User: The target is a carboxymuconolactone decarboxylase family protein from Pseudomonadota.

Target sequence: MLINSIYGNIYQRGVLTTKERHIATLSALIAMGGSKRQLSFQGLAAYKLGITKEEIQEILIQNAIFSGFTRAMNAAVLLDEAYKKYVQGKDSEA

Starting nanobody: QVQLVESGGGSVQAGGSLRLSCAASGSISSIVAVGWYRQAPGKQRELVAAIFSSGFILYADFVKGRFTISRDNAKNTVYLQMNSLKPEDTAVYYCKAYDRLDREDLDIEDYWGQGTQVTVSS

Predicted starting complex, target first:
């Protein structure tokens, strides 16, 4: 639902799965920096797409090496907050 | 206001172990992450490891599995277990807290501890 509304044309091209494409999207946002609202939104979307907390941790570890620790730390704060929102929203819906 | 007190530093021979502690007090409910940094003489302060309120963990590449960061929420304390220590690990280790003051702006304030010396002799 969310992915089709926002990313429909790109995410539906095939070859890469939706999950693979969203992991690539997160990595691009982490590396660019400065887009706090986009990273917060796409982090929440990642969890809704079934990307796990453990997988997000691996993405952050990889980006600490390739994008630098400052970019990785800033992203980790936002993705951590997105995880808390995801869990909170899930509890409210359950 | 957040206050951080590091402890557990000291001298050890190469291959040894140390456990650093970072105890947080004050207005700690808005802390979103705690990190360990180190600074050797003449070098820039560098990240060693960080743990986030959701349990996310980051390690610097040079850690290579030798250090483990953990948290005891009951004691408001973050630990850095350092194993297989090398002379290159000699530095002052600082604890840093990331405090989120304004959810709308995503502003983050930094608080530093005073540092604890780790010395690894060959």
């Amino acid at each position: 639902m969310l992915i089709n509304s926002i990313y429909g044309n790109i995410y539906q091209r095939g070859v890469l799965t939706t999950k693979e494409r969203h992991i690539a999207t997160l990595s691009a946002l982490i590396a660019m920096g400065g887009s706090k609202r986009q990273l917060s939104f796409q982090g929440l979307a990642a969890y809704k797409l079934g990307i796990t907390k453990e997988e997000i941790q691996e993405i952050l570890i990889q980006n600490a090496i390739f994008s630098g620790f400052t970019r990785a730390m800033n992203a980790a704060v936002l993705l951590d907050e997105a995880y808390k929102k995801y869990v909170q929203g899930k509890d409210s819906e359950a | 206001q957040v206050q951080l007190v590091e402890s557990g530093g000291g001298s050890v021979q190469a291959g040894g172990s140390l456990r650093l502690s970072c105890a947080a007090s004050g207005s700690i409910s808005s802390i979103v992450a705690v990190g360990w940094y180190r600074q050797a003489p003449g070098k820039q302060r560098e990240l060693v490891a960080a743990i986030f309120s959701s349990g996310f963990i980051l390690y610097a590449d040079f850690v290579k599995g030798r250090f483990t960061i953990s948290r005891d929420n009951a004691k408001n304390t973050v630990y850095l277990q350092m194993n297989s220590l090398k002379p290159e690990d000699t530095a002052v280790y600082y604890c840093k807290a990331y405090d989120r003051l304004d959810r709308e702006d995503l502003d983050i304030e930094d608080y530093w501890g005073q540092g604890t010396q780790v010395t690894v002799s060959s």

All structures and binding changes here are computed predictions, unconfirmed by measurement.

Binder F56 rests against target K53, I56, L60, L79 and D80, and binder L58 against target L60, I61, A72 and M73. With F56->R + L58->V in CDR2, would predicted binding get stronger?

Reply: No, it is predicted to weaken, and no reliable pose emerges. Adding charge and shortening a side chain probably suit this largely hydrophobic patch poorly, though the effects cannot be separated.

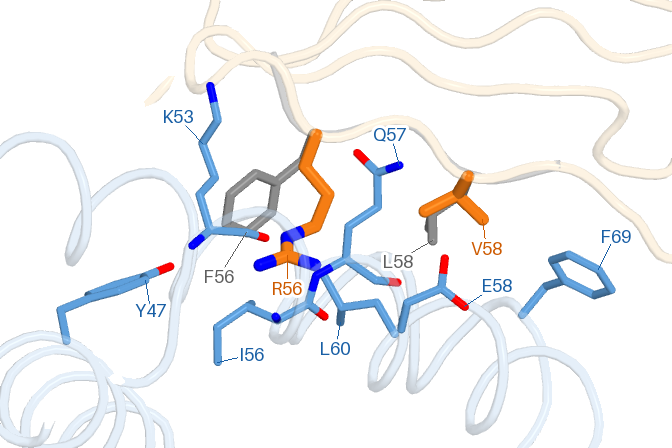
F56->R + L58->V laid onto the earlier pose, with old side chains gray, new ones orange, and target Y47, K53, I56, Q57, E58, L60 and F69 blue. Throughout, dashed lines are the polar contacts of just the one model drawn; the text counts only contacts that most of the models share.

User: Binder F52 lies against target M73, A76, V77 and D80. Briefly: F52->Y and binding?

Reply: Predicted to impair it, leaving the binder's placement uncertain. The added hydroxyl may lack room or a polar partner.

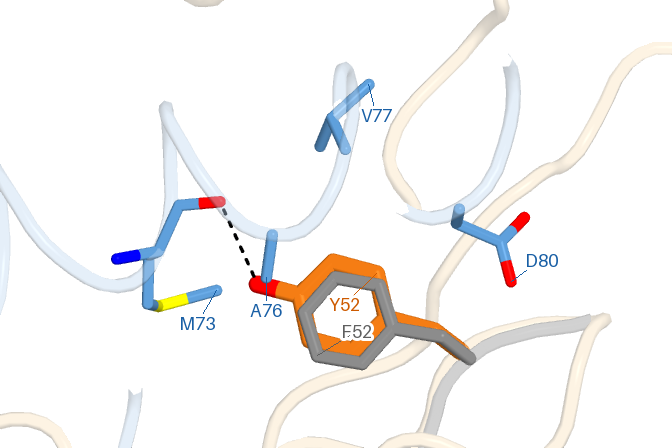
F52->Y with target M73, A76, V77 and D80.

User: Binder S54 hydrogen-bonds to target K53 and D80. Is the S54->A variant predicted to bind more strongly than the starting design, or more weakly?

Reply: Far more strongly, by prediction, so it becomes the current lead. A54 touches target D80 and K84, and the backbones of binder A54, G55 and F56 all bond to D80. Binder E46 reaches target F69, while binder S53 loses its hydrogen bonds. Dropping the hydroxyl may let the turn settle against D80.

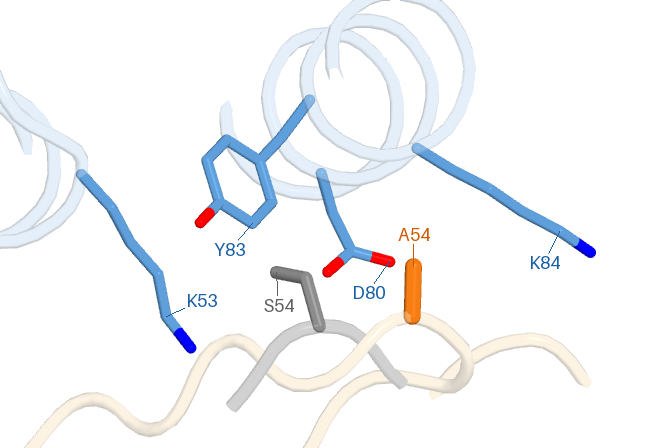
S54->A with target K53, D80, Y83 and K84.

User: With that alanine against target D80 and K84, what's the verdict on A54->T?

Reply: Unfavourable, with far weaker predicted binding and no dependable pose. A branched side chain probably crowds the turn.

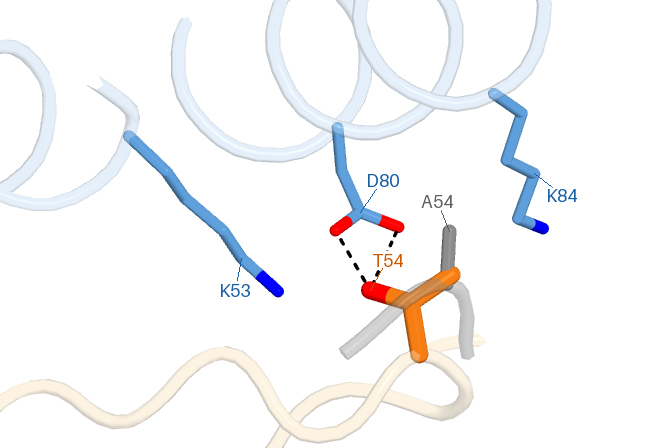
A54->T with target K53, D80 and K84.

User: Binder L58 now contacts target Q57, L60 and I61. Would L58->N strengthen predicted binding?

Reply: No, it is expected to weaken greatly, and the pose is unresolved. Asparagine is close to leucine in size but polar, suggesting that this patch needs hydrophobic contact.

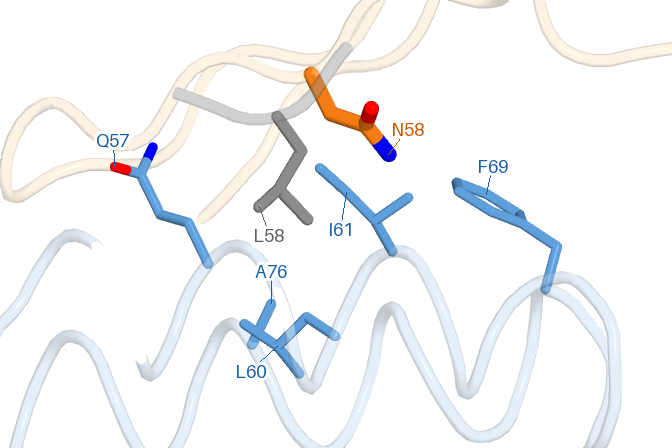
L58->N with target Q57, L60, I61, F69 and A76.

User: Binder F56 contacts target K53, I56, Q57, L60, L79, D80 and Y83, while D105 in CDR3 grazes target N74. Briefly: F56->M + D105->V and binding?

Reply: Predicted to impair it. M56 keeps the backbone bond to target D80 but loses target K53, L60 and Y83, while V105 still grazes N74. Flexible methionine may fill the site less well, though neither mutation is tested alone.

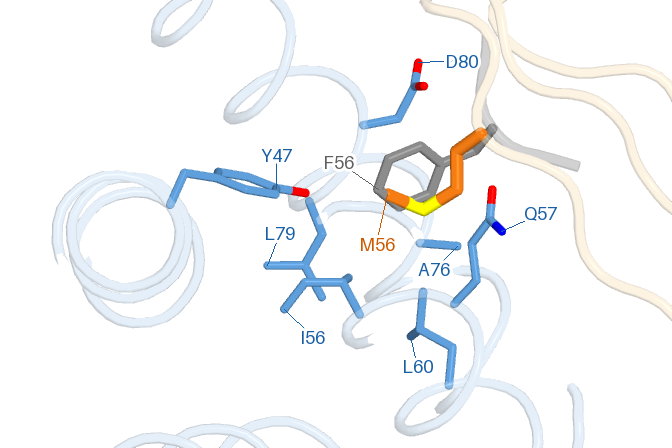
F56->M with target Y47, I56, Q57, L60, A76, L79 and D80.

User: Binder I57 makes a backbone hydrogen bond with target Q57. Is the I57->T variant modelled as stronger or weaker than the current lead?

Reply: Weaker, in the model. That bond survives, but binder G55 loses its bond to target D80 and binder F56 leaves target L79, hinting at a shifted loop.

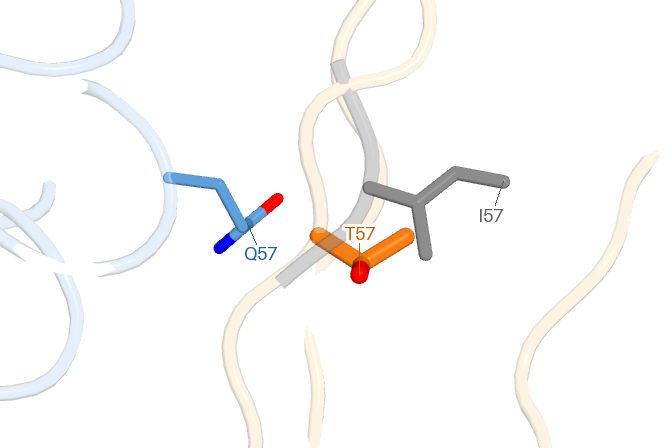
I57->T with target Q57.

User: In CDR3, R100 forms a salt bridge with target E81, and L106 touches target N74 and shares a backbone bond with it. What's the verdict on R100->D + L106->G?

Reply: Unfavourable, with much weaker predicted binding. Neither new residue holds a lasting contact. Aspartate may repel E81 and glycine may loosen the loop, but their shares are unknown.

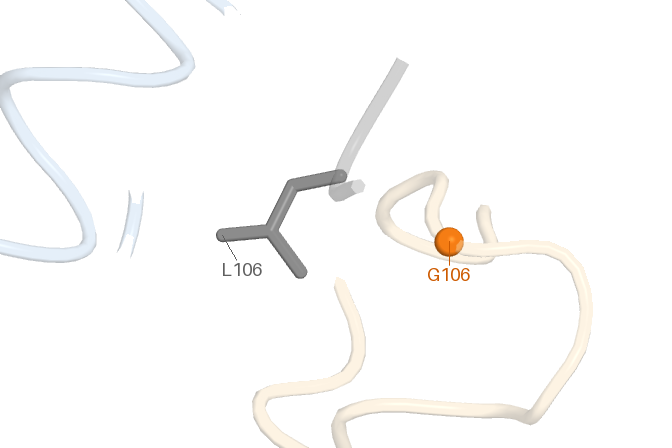
L106->G, with the old binder laid onto the new pose and no target residue near enough to draw.

User: Binder Y98 leans on target M73, and binder D107 on target T70. Would Y98->W + D107->Y make predicted binding stronger?

Reply: No, it is predicted to weaken sharply. W98 still meets M73, but Y107 has no stable partner, and binder G55 and F56 lose their backbone bonds to target D80. The extra bulk of either mutation may unseat CDR2.

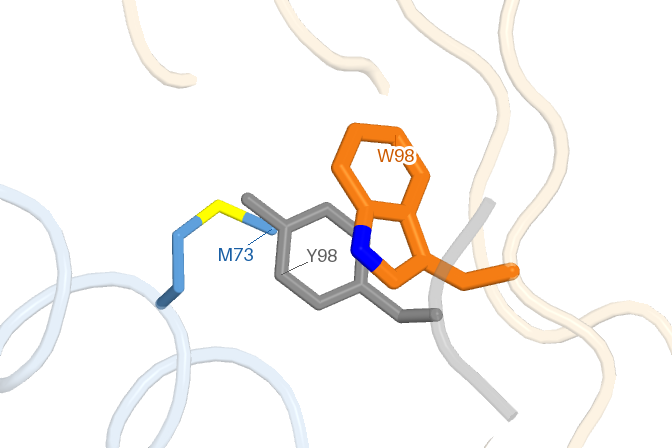
Y98->W with target M73.

User: Binder S53 only brushes target D80. Briefly: S53->F and binding?

Reply: Expected to impair it. F53 also just brushes D80, so the contacts do not explain the loss.

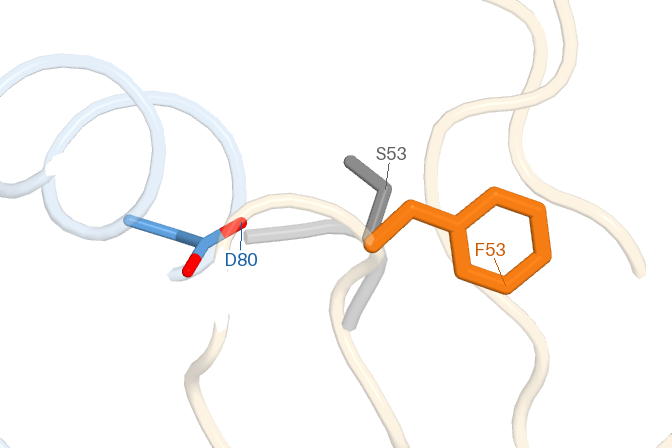
S53->F with target D80.

User: Binder A54 sits against target D80 and K84, and binder L58 against target Q57, L60 and I61. Which better describes the prediction for A54->N + L58->T: stronger or weaker than the current lead?

Reply: A far weaker predicted binder, without a trustworthy pose. Crowding the turn and losing hydrophobic contact could both contribute, as the earlier single mutations suggest.

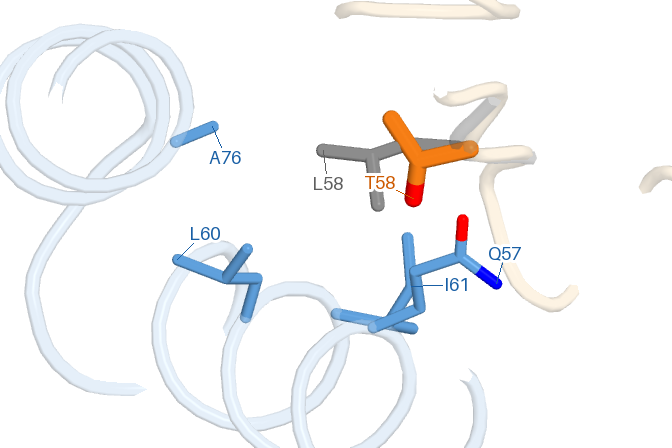
L58->T laid onto the earlier pose, with target Q57, L60, I61 and A76.

User: Binder Y98 contacts target M73, and binder L106 target N74. What's the verdict on Y98->A + L106->V?

Reply: Unfavourable, with a large predicted loss of binding. A98 no longer holds M73, and V106 merely skims target K36. Shrinking both side chains probably removes useful packing, though either could dominate.

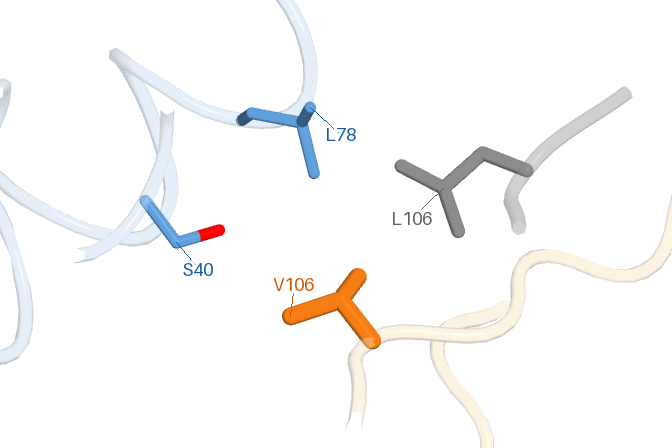
L106->V, with the old binder laid onto the new pose, and target S40 and L78.

User: Binder F56 occupies the site around target L60, L79 and D80, while L101 in CDR3 has no persistent contact. With F56->I + L101->I, would predicted binding get stronger?

Reply: Yes, it is predicted to strengthen, and both mutations join S54->A in the current lead. Binder I56 retains target K53, L60, L79 and D80, including the backbone bond, and binder S53 gains a backbone bond to D80. I101 stays uninvolved. Compact, branched isoleucine may seat the turn better, but neither mutation can take sole credit.

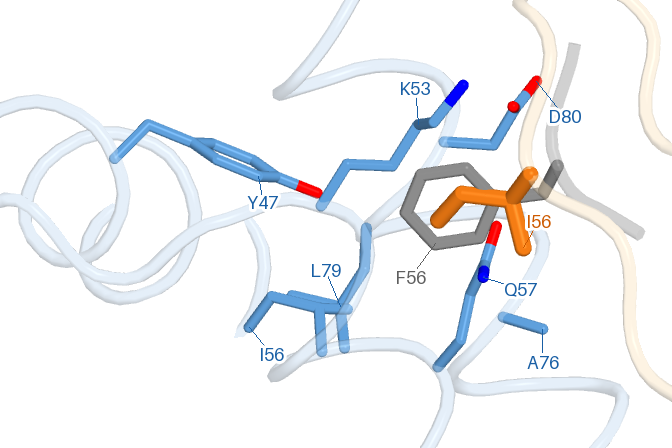
F56->I with target Y47, K53, I56, Q57, A76, L79 and D80.

User: Binder D105 now lightly touches target K36. Briefly: D105->S and binding?

Reply: Essentially no predicted effect, so the current lead stays. S105 loses that glancing contact, which apparently contributes little.

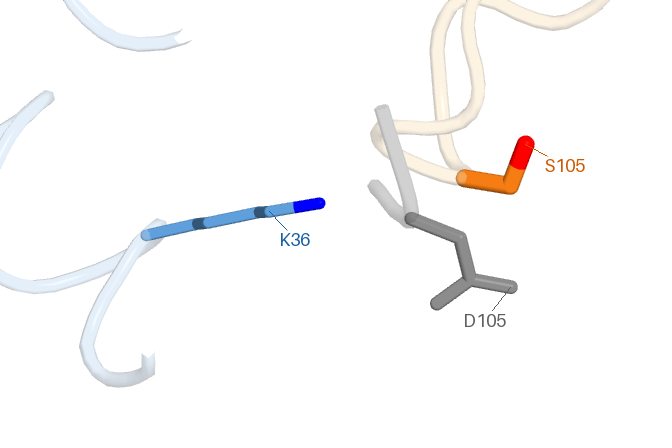
D105->S with target K36.

User: Binder I56 nestles among target K53, L60 and L79, with a backbone bond to target D80. Is the I56->P variant expected to be stronger or weaker?

Reply: Far weaker, by prediction, with no settled pose. Proline lacks a backbone NH and restricts loop shape, so it probably disrupts the bonding to D80.

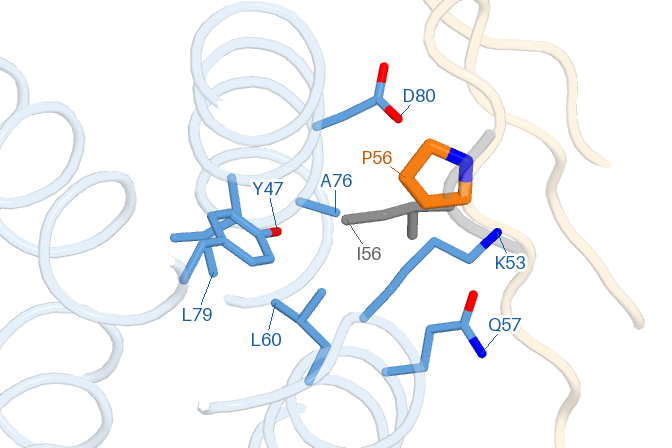
I56->P laid onto the earlier pose, with target Y47, K53, Q57, L60, A76, L79 and D80.

User: Binder I57 still has its backbone bond with target Q57. What's the verdict on I57->N?

Reply: Neutral: predicted binding is about unchanged, and I57 stays. The bond persists, and binder I108 picks up target N74. A backbone contact may tolerate different side chains, although threonine fares worse in the earlier lead.

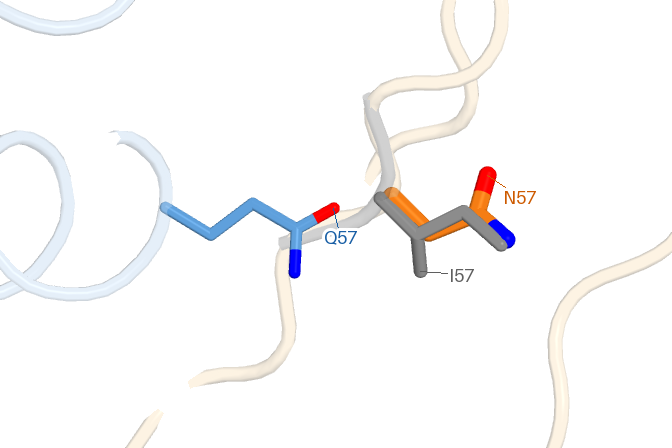
I57->N with target Q57.

User: R103 in the binder's CDR3 has no lasting target contact. Would R103->E strengthen predicted binding?

Reply: Yes, it is predicted to strengthen, making this the current lead. E103 has no lasting contact either, so direct contacts do not explain the gain. One possibility is that negative charge suits a loop near target K36 and R37.

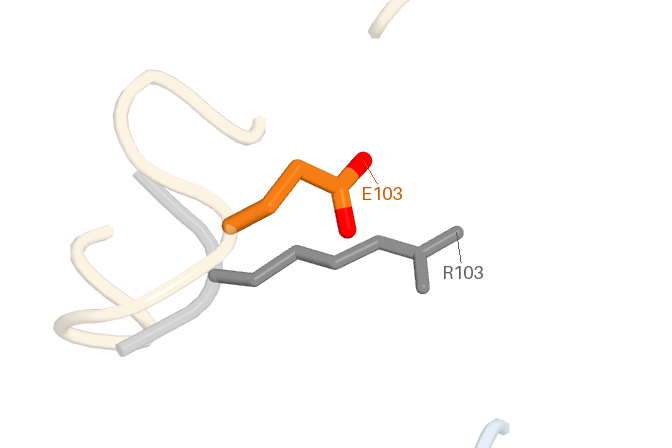
R103->E, with no target residue near enough to draw.

User: Binder D99 has no stable target partner, and binder D105 shares a backbone bond with target K36. Briefly: D99->L + D105->N and binding?

Reply: No appreciable predicted effect, so neither is kept. L99 remains uninvolved and N105 only grazes K36, suggesting that bond is dispensable, unless the mutations offset each other.

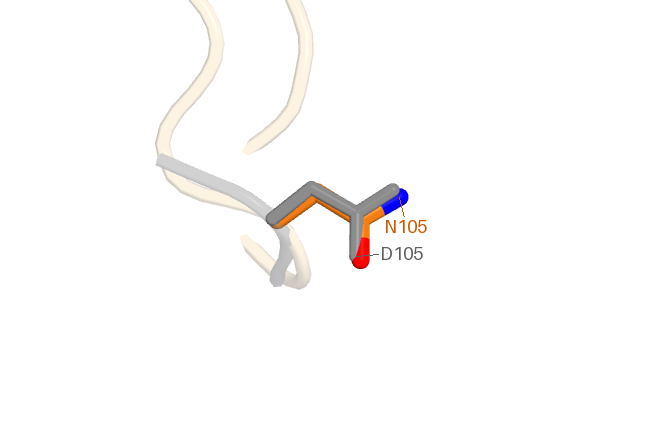
D105->N, with no target residue near enough to draw.

User: Which design is best overall, and what does this target want from a binder?

Reply: The best carries S54->A + F56->I + L101->I + R103->E. It has a confidently modelled interface and far stronger predicted binding than the start.

Final sequence: QVQLVESGGGSVQAGGSLRLSCAASGSISSIVAVGWYRQAPGKQRELVAAIFSAGIILYADFVKGRFTISRDNAKNTVYLQMNSLKPEDTAVYYCKAYDRIDEEDLDIEDYWGQGTQVTVSS

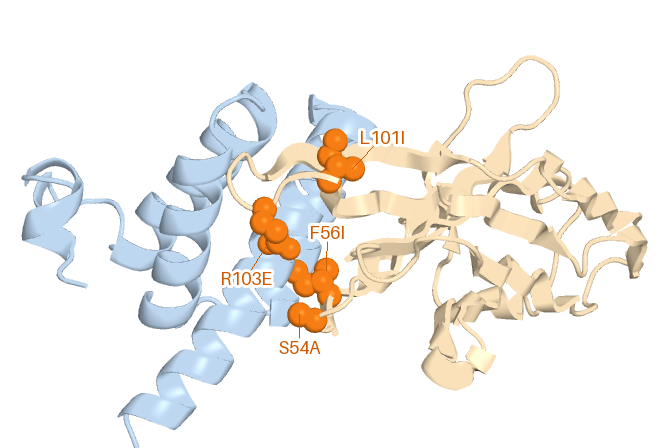
The final complex, with the target pale blue, the binder pale orange and the mutated side chains as orange spheres.

The predictions favour a CDR2 turn whose backbone, from binder positions 53 to 56, hydrogen-bonds to target D80, with small alanine at 54. Around it they favour hydrophobic binder residues: F52 against target M73, A76 and V77, I56 against target L60 and L79, and L58 against target L60 and I61. The binder's framework covers target F69 and M73, though no variant tests it.

In CDR3, they favour keeping Y98 on target M73, positive R100 beside target E81, and L106 against target K36, R37 and L78, with D107 forming a salt bridge to K36. The evidence for these comes from paired mutations. Glutamate is preferred over arginine at binder position 103, while 105 appears to tolerate small polar residues.

The predictions argue against tyrosine at binder position 52, phenylalanine at 53, larger or polar residues at 54, proline at 56, threonine at 57 and polar residues at 58. Less certainly, they also disfavour arginine or methionine at 56 and reversing the charge at 100.